Nanobody mutations against archaeal ribosomal protein uS17

Target, the archaeal small ribosomal subunit protein uS17: MTRDIGIDVPEPSKECNDVHCPFHGKLSVRGQILVGTVISAKMDKSVVIERRYEKMVSKYQRYEKRRSIMHVHNPPCINAKVGDVVTVAECRPLSKTKSFVVIQSEGVQK

Starting nanobody (VHH): QWQLVESGGGLVQAGGSLRLSCTASGFDLRNFANGWYRQTAGNEREWVAAILSVRLKRYADSVKGRFTISRDNAKNTVYLQMNSLKPEDTAVYYCAAALDFRGNRLTNIYYWGQGTPVTVSS

This is the structural model for those sequences.
């Protein structure tokens, strides 16, 4: 049975047994919601996402490209893949480096 | 290099409709949370609507049921369909792109458009 996570996103089509799944486990999500692109999915139930943007460096009135990476929990029912654009939500720390979980994946058409 | 450009503003009578467009160049709107803000003279910008994905949308209470935000990823454009317009909707409308969303509104906004004025007459 899929939980209401308090964020209006499509329910995953698959079920999973992951206790850290906000839909099928016990994990609550709160606070920030972020968007990013998956650049690595090598670890079990984890992805690395990347967010690129440009920041004005006012000293020389030019833009510098900036890049932020994050480790995010990847529930098996979503199972986001490299290249996917994902929406992730803040949760309690799951490890030293993970305090966000994927709640939606929009996939890459290839 | 990056740019957000709004269009579609103008003068409209109360009860009428307008559709605002905001097109990004230099970056992909899909990688950001997008939204609309509005501002009247002498006031801070007021949040109107936000979209993080095709299905994850939020609206200010004052516009809920009247305004619809949407995004066309192929055109790299976000829209605000404004129906049943009231004189109090008169403002300059700004498009925004941010990496973060908290509560019902965008945070850490990195990109703003120039604004498109909307006037709703009685």
């Amino acid at each position: 049975m899929t939980r209401d996570i308090g964020i209006d996103v499509p329910e995953p089509s698959k079920e999973c047994n992951d206790v850290h799944c906000p839909f099928h486990g016990k994990l609550s999500v709160r606070g920030q919601i972020l968007v990013g692109t998956v650049i690595s999915a090598k670890m079990d139930k984890s992805v690395v996402i990347e967010r690129r943007y440009e920041k004005m460096v006012s000293k020389y009135q030019r833009y510098e490209k900036r890049r932020s990476i994050m480790h995010v929990h990847n529930p098996p029912c979503i199972n986001a893949k490299v290249g996917d654009v994902v929406t992730v939500a803040e949760c309690r720390p799951l490890s030293k480096t993970k305090s966000f979980v994927v709640i939606q994946s929009e996939g890459v058409q290839k | 290099q990056w740019q957000l450009v709004e269009s579609g503003g103008g003068l409209v009578q109360a009860g009428g409709s307008l559709r605002l467009s905001c097109t990004a160049s230099g970056f992909d709107l899909r990688n950001f949370a997008n939204g609309w803000y509005r501002q009247t003279a002498g006031n801070e910008r007021e949040w109107v609507a936000a979209i993080l994905s095709v299905r994850l949308k939020r609206y200010a209470d004052s516009v809920k049921g009247r305004f619809t935000i949407s995004r066309d990823n192929a055109k790299n454009t976000v829209y605000l369909q404004m129906n049943s317009l009231k004189p109090e909707d008169t403002a300059v409308y700004y498009c925004a792109a941010a990496l973060d969303f908290r509560g019902n509104r965008l945070t850490n906004i990195y990109y703003w458009g120039q604004g498109t004025p909307v006037t709703v007459s009685s």

The site lies mostly on the target's strands, where nonpolar I33, L34, V35 and V85 and aromatic Y53 and Y63 mix with charged R51, E54, E90 and E106. Target loops add I7 through P10, G31 and Q32. Numbering runs sequentially along each chain, not by an antibody scheme. All structures and binding effects here are computed, not measured, and may be mistaken.

Each candidate mutates the working design, the best nanobody so far.

1. Does L99→R push predicted affinity up or down? Prediction: Down. In CDR3, L99 rests against target R51 and Y53 and makes a backbone hydrogen bond to R51. With arginine, the model finds no reliable complex, possibly because a positive charge is unwelcome beside target R51.

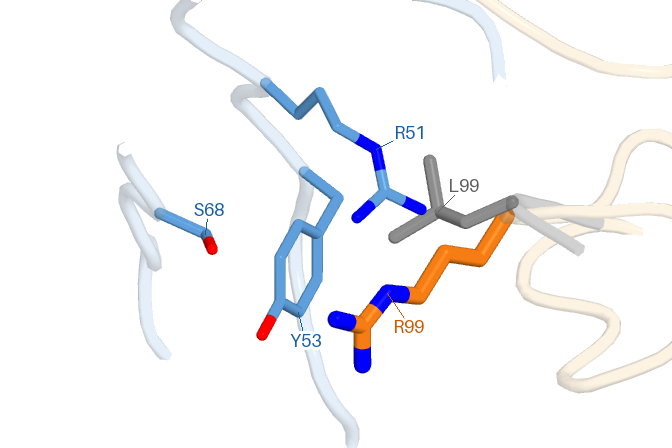
L99→R near target R51 and Y53, with the old side chain gray, the new one orange and target residues blue. These views use one predicted model apiece and draw its polar contacts as dashes; the text counts only contacts that most of the models share.

2. Up, down or flat: modelled binding after S53→D? Prediction: Flat. Serine and aspartate both hydrogen-bond from this CDR2 position to target Q104. Aspartate also brings a negative charge close to target E106, and binder L99 loses its backbone hydrogen bond, with no evident net cost.

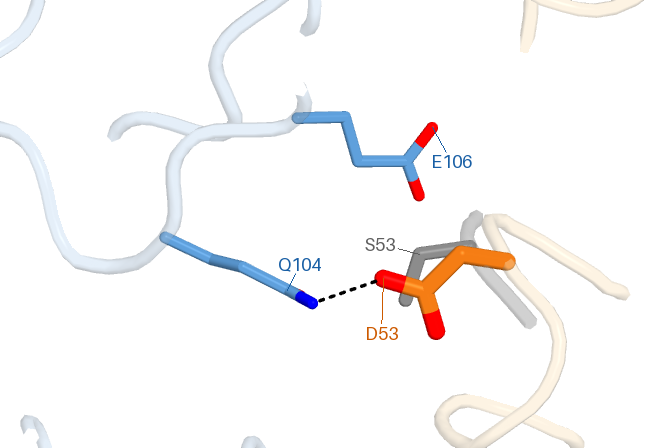
S53→D near target Q104 and E106.

3. Is R102→N an expected improvement or a regression from the working design? Prediction: Neither; it performs on par. In CDR3, R102 lies against target G31 and Q32 and forms a salt bridge with E90. Asparagine only grazes the first two. A new salt bridge from binder R71 to target E106 may compensate.

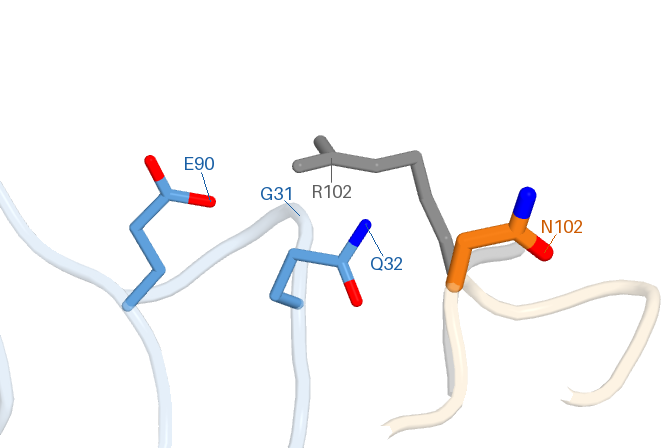
R102→N near target G31, Q32 and E90.

4. Is F101→L modelled as affinity-enhancing, affinity-reducing or neutral? Prediction: Neutral. Leucine gives up this CDR3 residue's packing against target I33 but keeps the hydrogen bond between their backbones. That bond needs no aromatic ring, which may explain the tolerance.

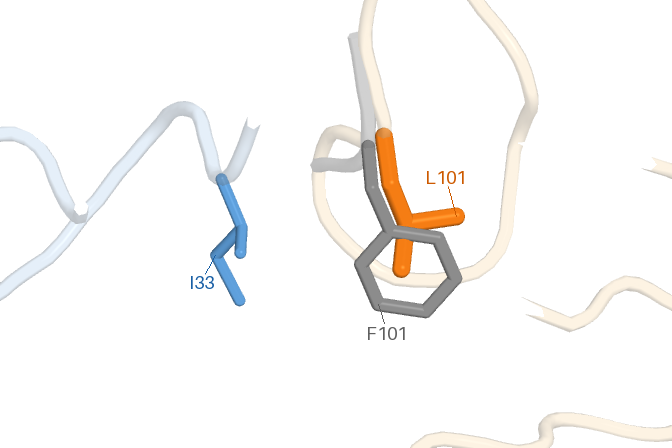
F101→L beside target I33.

5. In what direction, if any, does L56→R move computed binding? Prediction: Downward. In CDR2, L56 nestles among target I7, V9 and I33. The arginine variant cannot be placed with confidence, which suggests that this hydrophobic patch accommodates a long, charged side chain poorly.

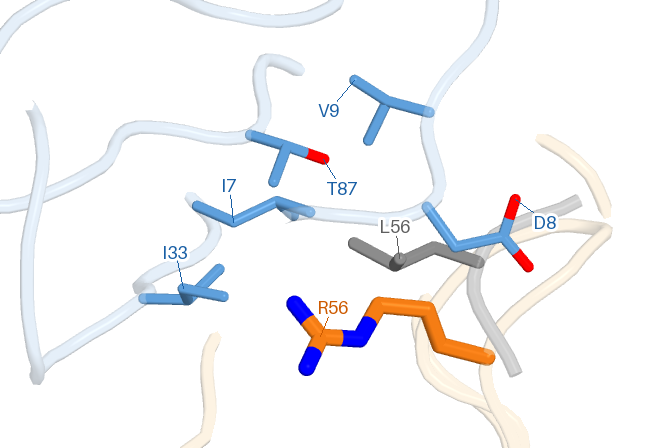
L56→R near target I7, V9 and I33.

6. Would you expect F32→W to raise or lower affinity? Prediction: Neither, it seems. Either ring leans on target Y53 from CDR1, so the larger one appears to add little. Binder W2, in the framework, switches from target Y63 to Y53.

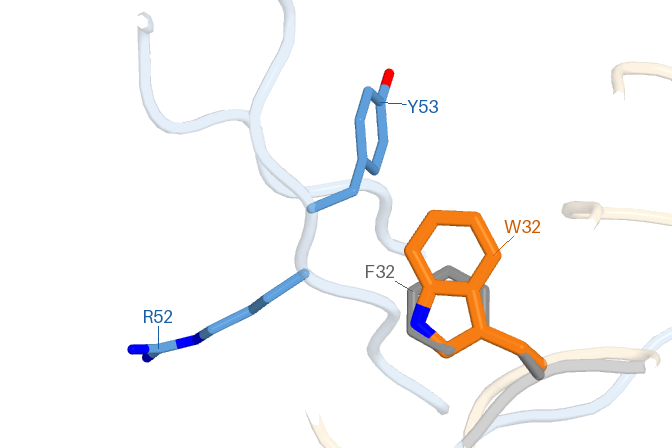
F32→W near target R52 and Y53.

7. Up, down or flat: predicted binding after L52→H/S53→R? Prediction: Down. These CDR2 neighbours supply a nonpolar contact with target I33 and a hydrogen bond to Q104, respectively. The double mutant has no dependable bound arrangement. Added polarity at 52 or bulk and charge at 53 could be responsible.

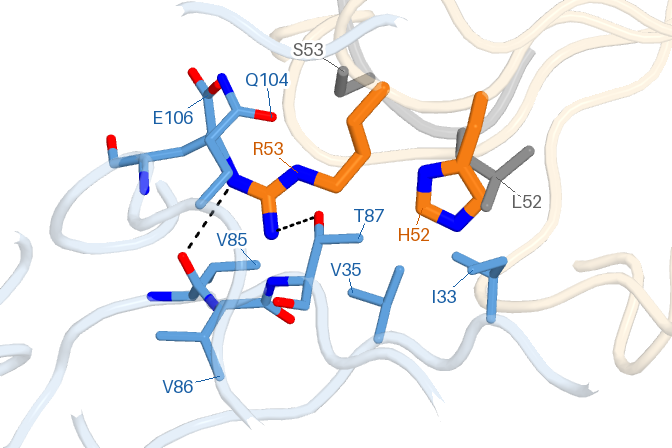
L52→H/S53→R near target I33, V35, Q104 and E106.

8. For modelled binding, is R30→D an improvement or a regression? Prediction: A regression. In CDR1, R30 lies against target V85, and with aspartate the binder's placement becomes uncertain. Arginine's long hydrocarbon stem plausibly suits a valine neighbour better than a short, negatively charged side chain does.

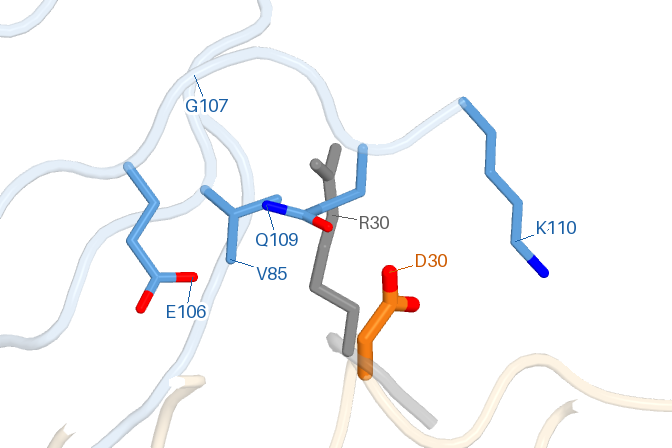
R30→D near target V85, E106 and Q109.

9. Does L56→I/R102→I enhance, reduce or preserve predicted affinity? Prediction: It preserves it. Binder I56 keeps target V9 and trades I7 and I33 for T87. Binder I102 touches target Q32 but cannot form the salt bridge to E90. Binder R71 again pairs with target E106, perhaps offsetting that loss.

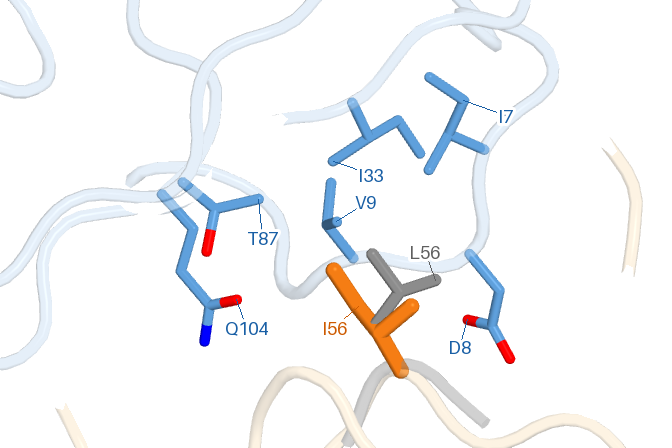
L56→I near target I7, V9, I33 and T87.

10. Which way, if any, does L52→W move expected binding? Prediction: Downward. Binder L52 sits against target I33, whereas tryptophan yields no convincing complex. Both side chains are hydrophobic, so size or shape is the likelier difficulty.

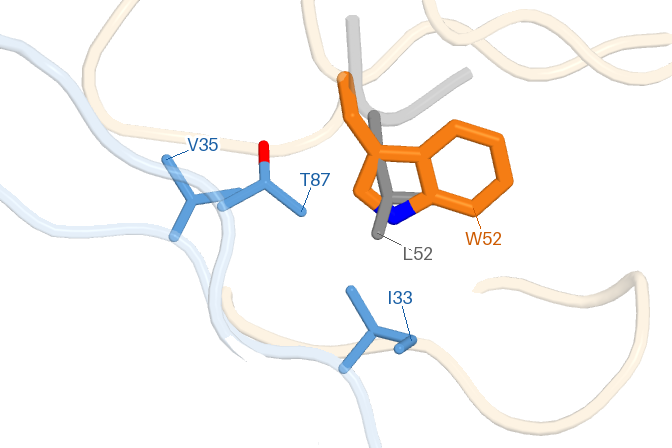
L52→W near target I33, V35 and T87.

11. Does R30→H push computed affinity up or down? Prediction: Neither direction, it seems. Histidine loses the contact with target V85 and just brushes V35. That contact therefore looks dispensable, and the setback with aspartate may owe more to its negative charge than to lost packing.

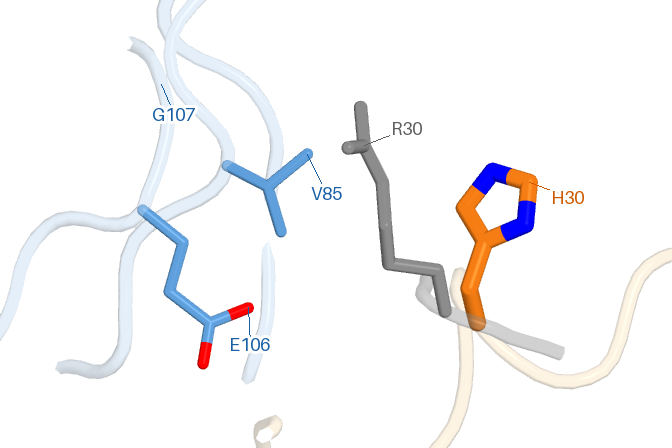
R30→H near target V85 and E106.

12. Up, down or flat: modelled binding after F32→V? Prediction: Flat. Valine loses the ring's contact with target Y53 and finds no lasting partner, while binder S53 loses its hydrogen bond. Binder W2 shifts to target Y53 and binder Y111 takes its place on target Y63, so other aromatics may fill in.

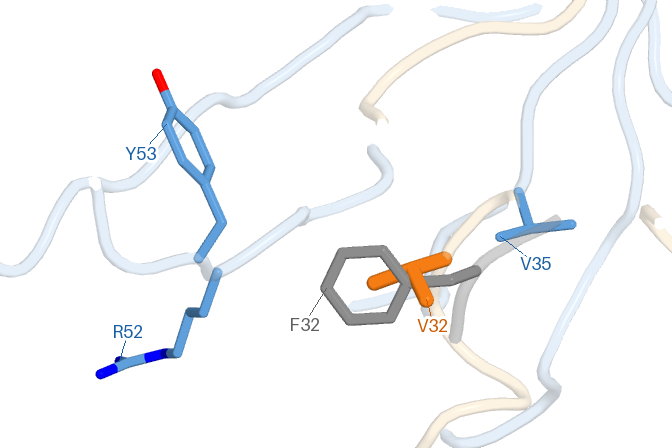
F32→V near target V35 and Y53.

13. Is S53→T/L56→I an improvement or a regression in predicted binding? Prediction: An improvement, and both mutations enter the working design. Binder T53 loses the hydrogen bond to target Q104 and only skims T87, Q104 and E106. Binder I56 keeps just target I7, while binder R55 picks up target V9. In CDR3, L99 and D100 shed some contacts. These changes do not readily explain the gain, and neither mutation is tested alone.

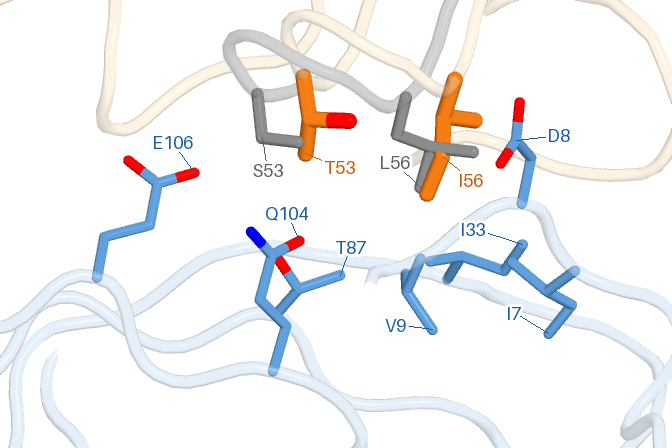
S53→T/L56→I near target I7, V9, T87 and Q104.

14. Is N31→L modelled as affinity-enhancing, affinity-reducing or neutral? Prediction: Affinity-enhancing, and it is carried forward. N31 in CDR1 hydrogen-bonds to target T37 in the starting design, but by now only grazes V35, T37 and V85. Leucine settles against target V85, probably a better match for that nonpolar surface than an underused amide.

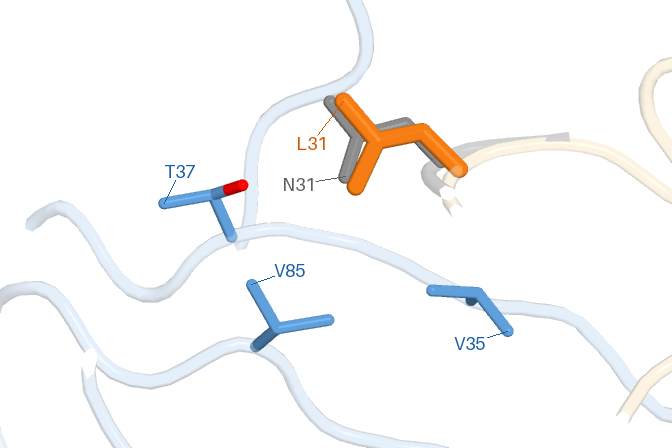
N31→L near target V35, T37 and V85.

15. In what direction, if any, does D100→M/F101→H move computed binding? Prediction: Downward. Methionine keeps the CDR3 contact with target Q32 but loses the salt bridge to R51. Histidine keeps the backbone hydrogen bond with target I33 but not the packing. Leucine at 101 loses that packing harmlessly, so histidine's polarity or the change at 100 may matter more; the pair cannot separate them.

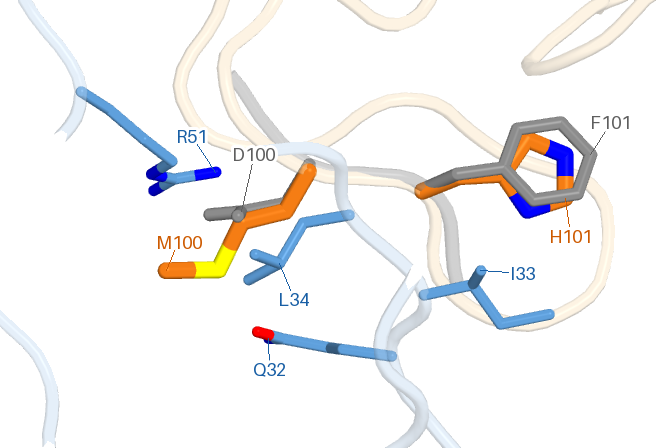
D100→M/F101→H near target Q32, I33 and R51.

16. Would you expect D100→G to raise or lower affinity? Prediction: Raise it, and glycine joins the working design. The salt bridge to target R51 disappears, and G100 has only slight contact with target I33 and L34. Binder L99 trades target Y53 and its backbone hydrogen bond for packing against target Q32 and L34. Binder T107 gains a hydrogen bond to target Q32, while binder F101 loses its packing. Glycine's small size and flexibility may let CDR3 settle more favorably.

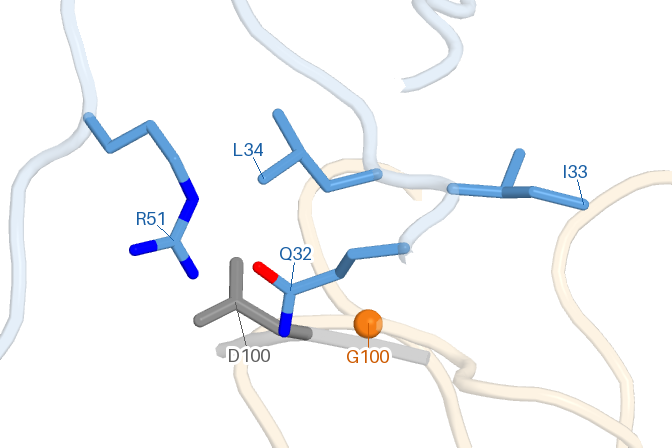
D100→G near target Q32, I33, L34 and R51.

17. Up, down or flat: predicted binding after I56→P/G100→V? Prediction: Far down. Proline scarcely reaches target I7 and D8, where isoleucine packs against I7. Valine takes over target Q32 and L34, while binder L99 returns to target Y53 and binder L52 loses target L34. Proline may distort CDR2, or valine may undo the CDR3 arrangement, or both.

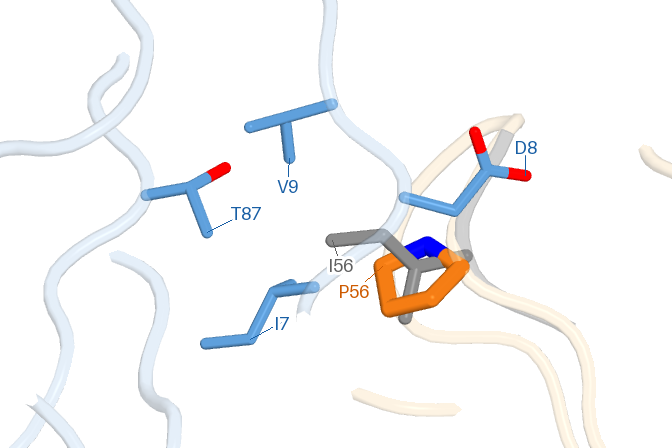
I56→P near target I7, D8 and V9.

18. For modelled binding, is Y111→F an improvement or a regression? Prediction: A large regression. In CDR3, Y111 rests on target E54 and hydrogen-bonds to its backbone. Phenylalanine lacks the hydroxyl and moves to target Y63. Binder L52 and L99 also lose target L34, suggesting that this hydrogen bond helps position the wider interface.

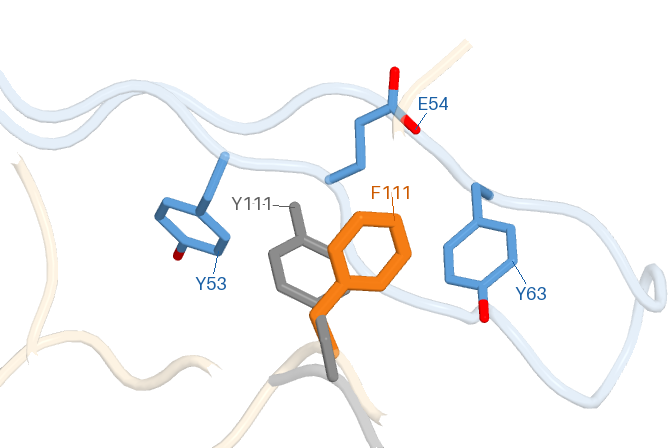
Y111→F near target Y53, E54 and Y63.

19. Does R30→D/R55→G enhance, reduce or preserve predicted affinity? Prediction: It reduces it greatly. Binder R30 touches target V85, while R55 in CDR2 lies along target D8, V9 and P10 and forms a salt bridge with D8. No trustworthy complex emerges for the double mutant. R30→D is unfavorable alone in an earlier working design; removing R55 may add to the damage, but its share is not isolated.

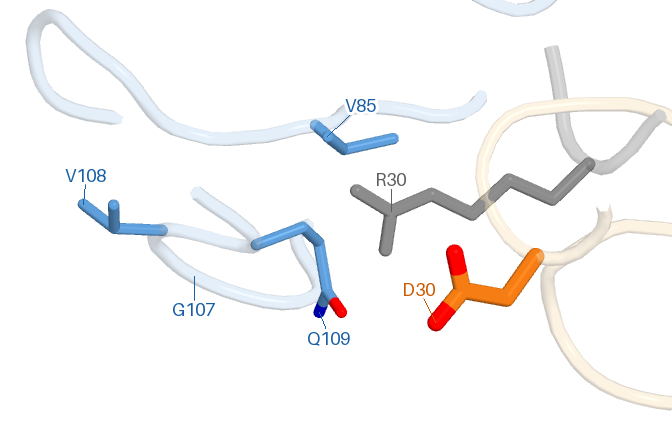
R30→D near target V85 and Q109.

The best design overall is candidate 16, which carries N31→L/S53→T/L56→I/D100→G. It is predicted to bind far better than the start, with a confidently modelled interface.

Final nanobody: QWQLVESGGGLVQAGGSLRLSCTASGFDLRLFANGWYRQTAGNEREWVAAILTVRIKRYADSVKGRFTISRDNAKNTVYLQMNSLKPEDTAVYYCAAALGFRGNRLTNIYYWGQGTPVTVSS

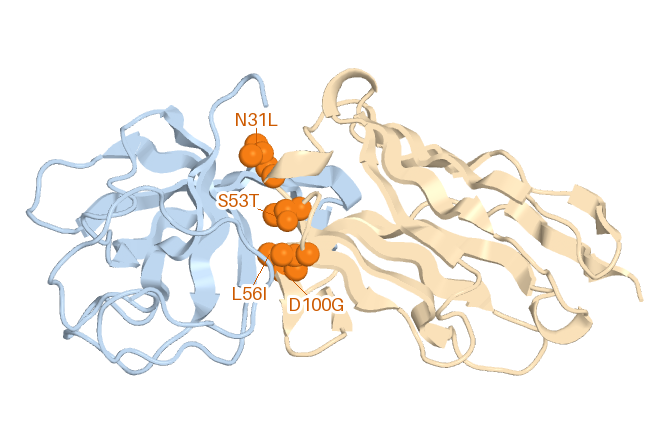
The final complex, with the target pale blue, the binder pale orange and the side chains that differ from the start as orange spheres.

Against this target, the predictions favor medium-sized hydrophobic side chains on the nonpolar surfaces: binder L31 on target V85, binder L52 on target I33, L34 and V35, binder I56 on target I7, and binder L99 on target Q32, L34 and R51. They favor glycine at binder position 100, even at the price of a salt bridge, and support T53 and I56 as a pair.

Among polar contacts, the hydrogen bond from binder Y111 to the backbone of target E54 has the clearest support, so tyrosine is preferred there. The final model also joins binder R55, F101, R102 and T107 to target D8, I33, E90 and Q32, respectively. Binder positions 32, 101 and 102 tolerate the single mutations tried, at least in the starting design.

The predictions disfavor arginine at binder 56 or 99, tryptophan at 52, aspartate at 30 and phenylalanine at 111. The pairs L52→H/S53→R, D100→M/F101→H, I56→P/G100→V and R30→D/R55→G are also expected to weaken binding.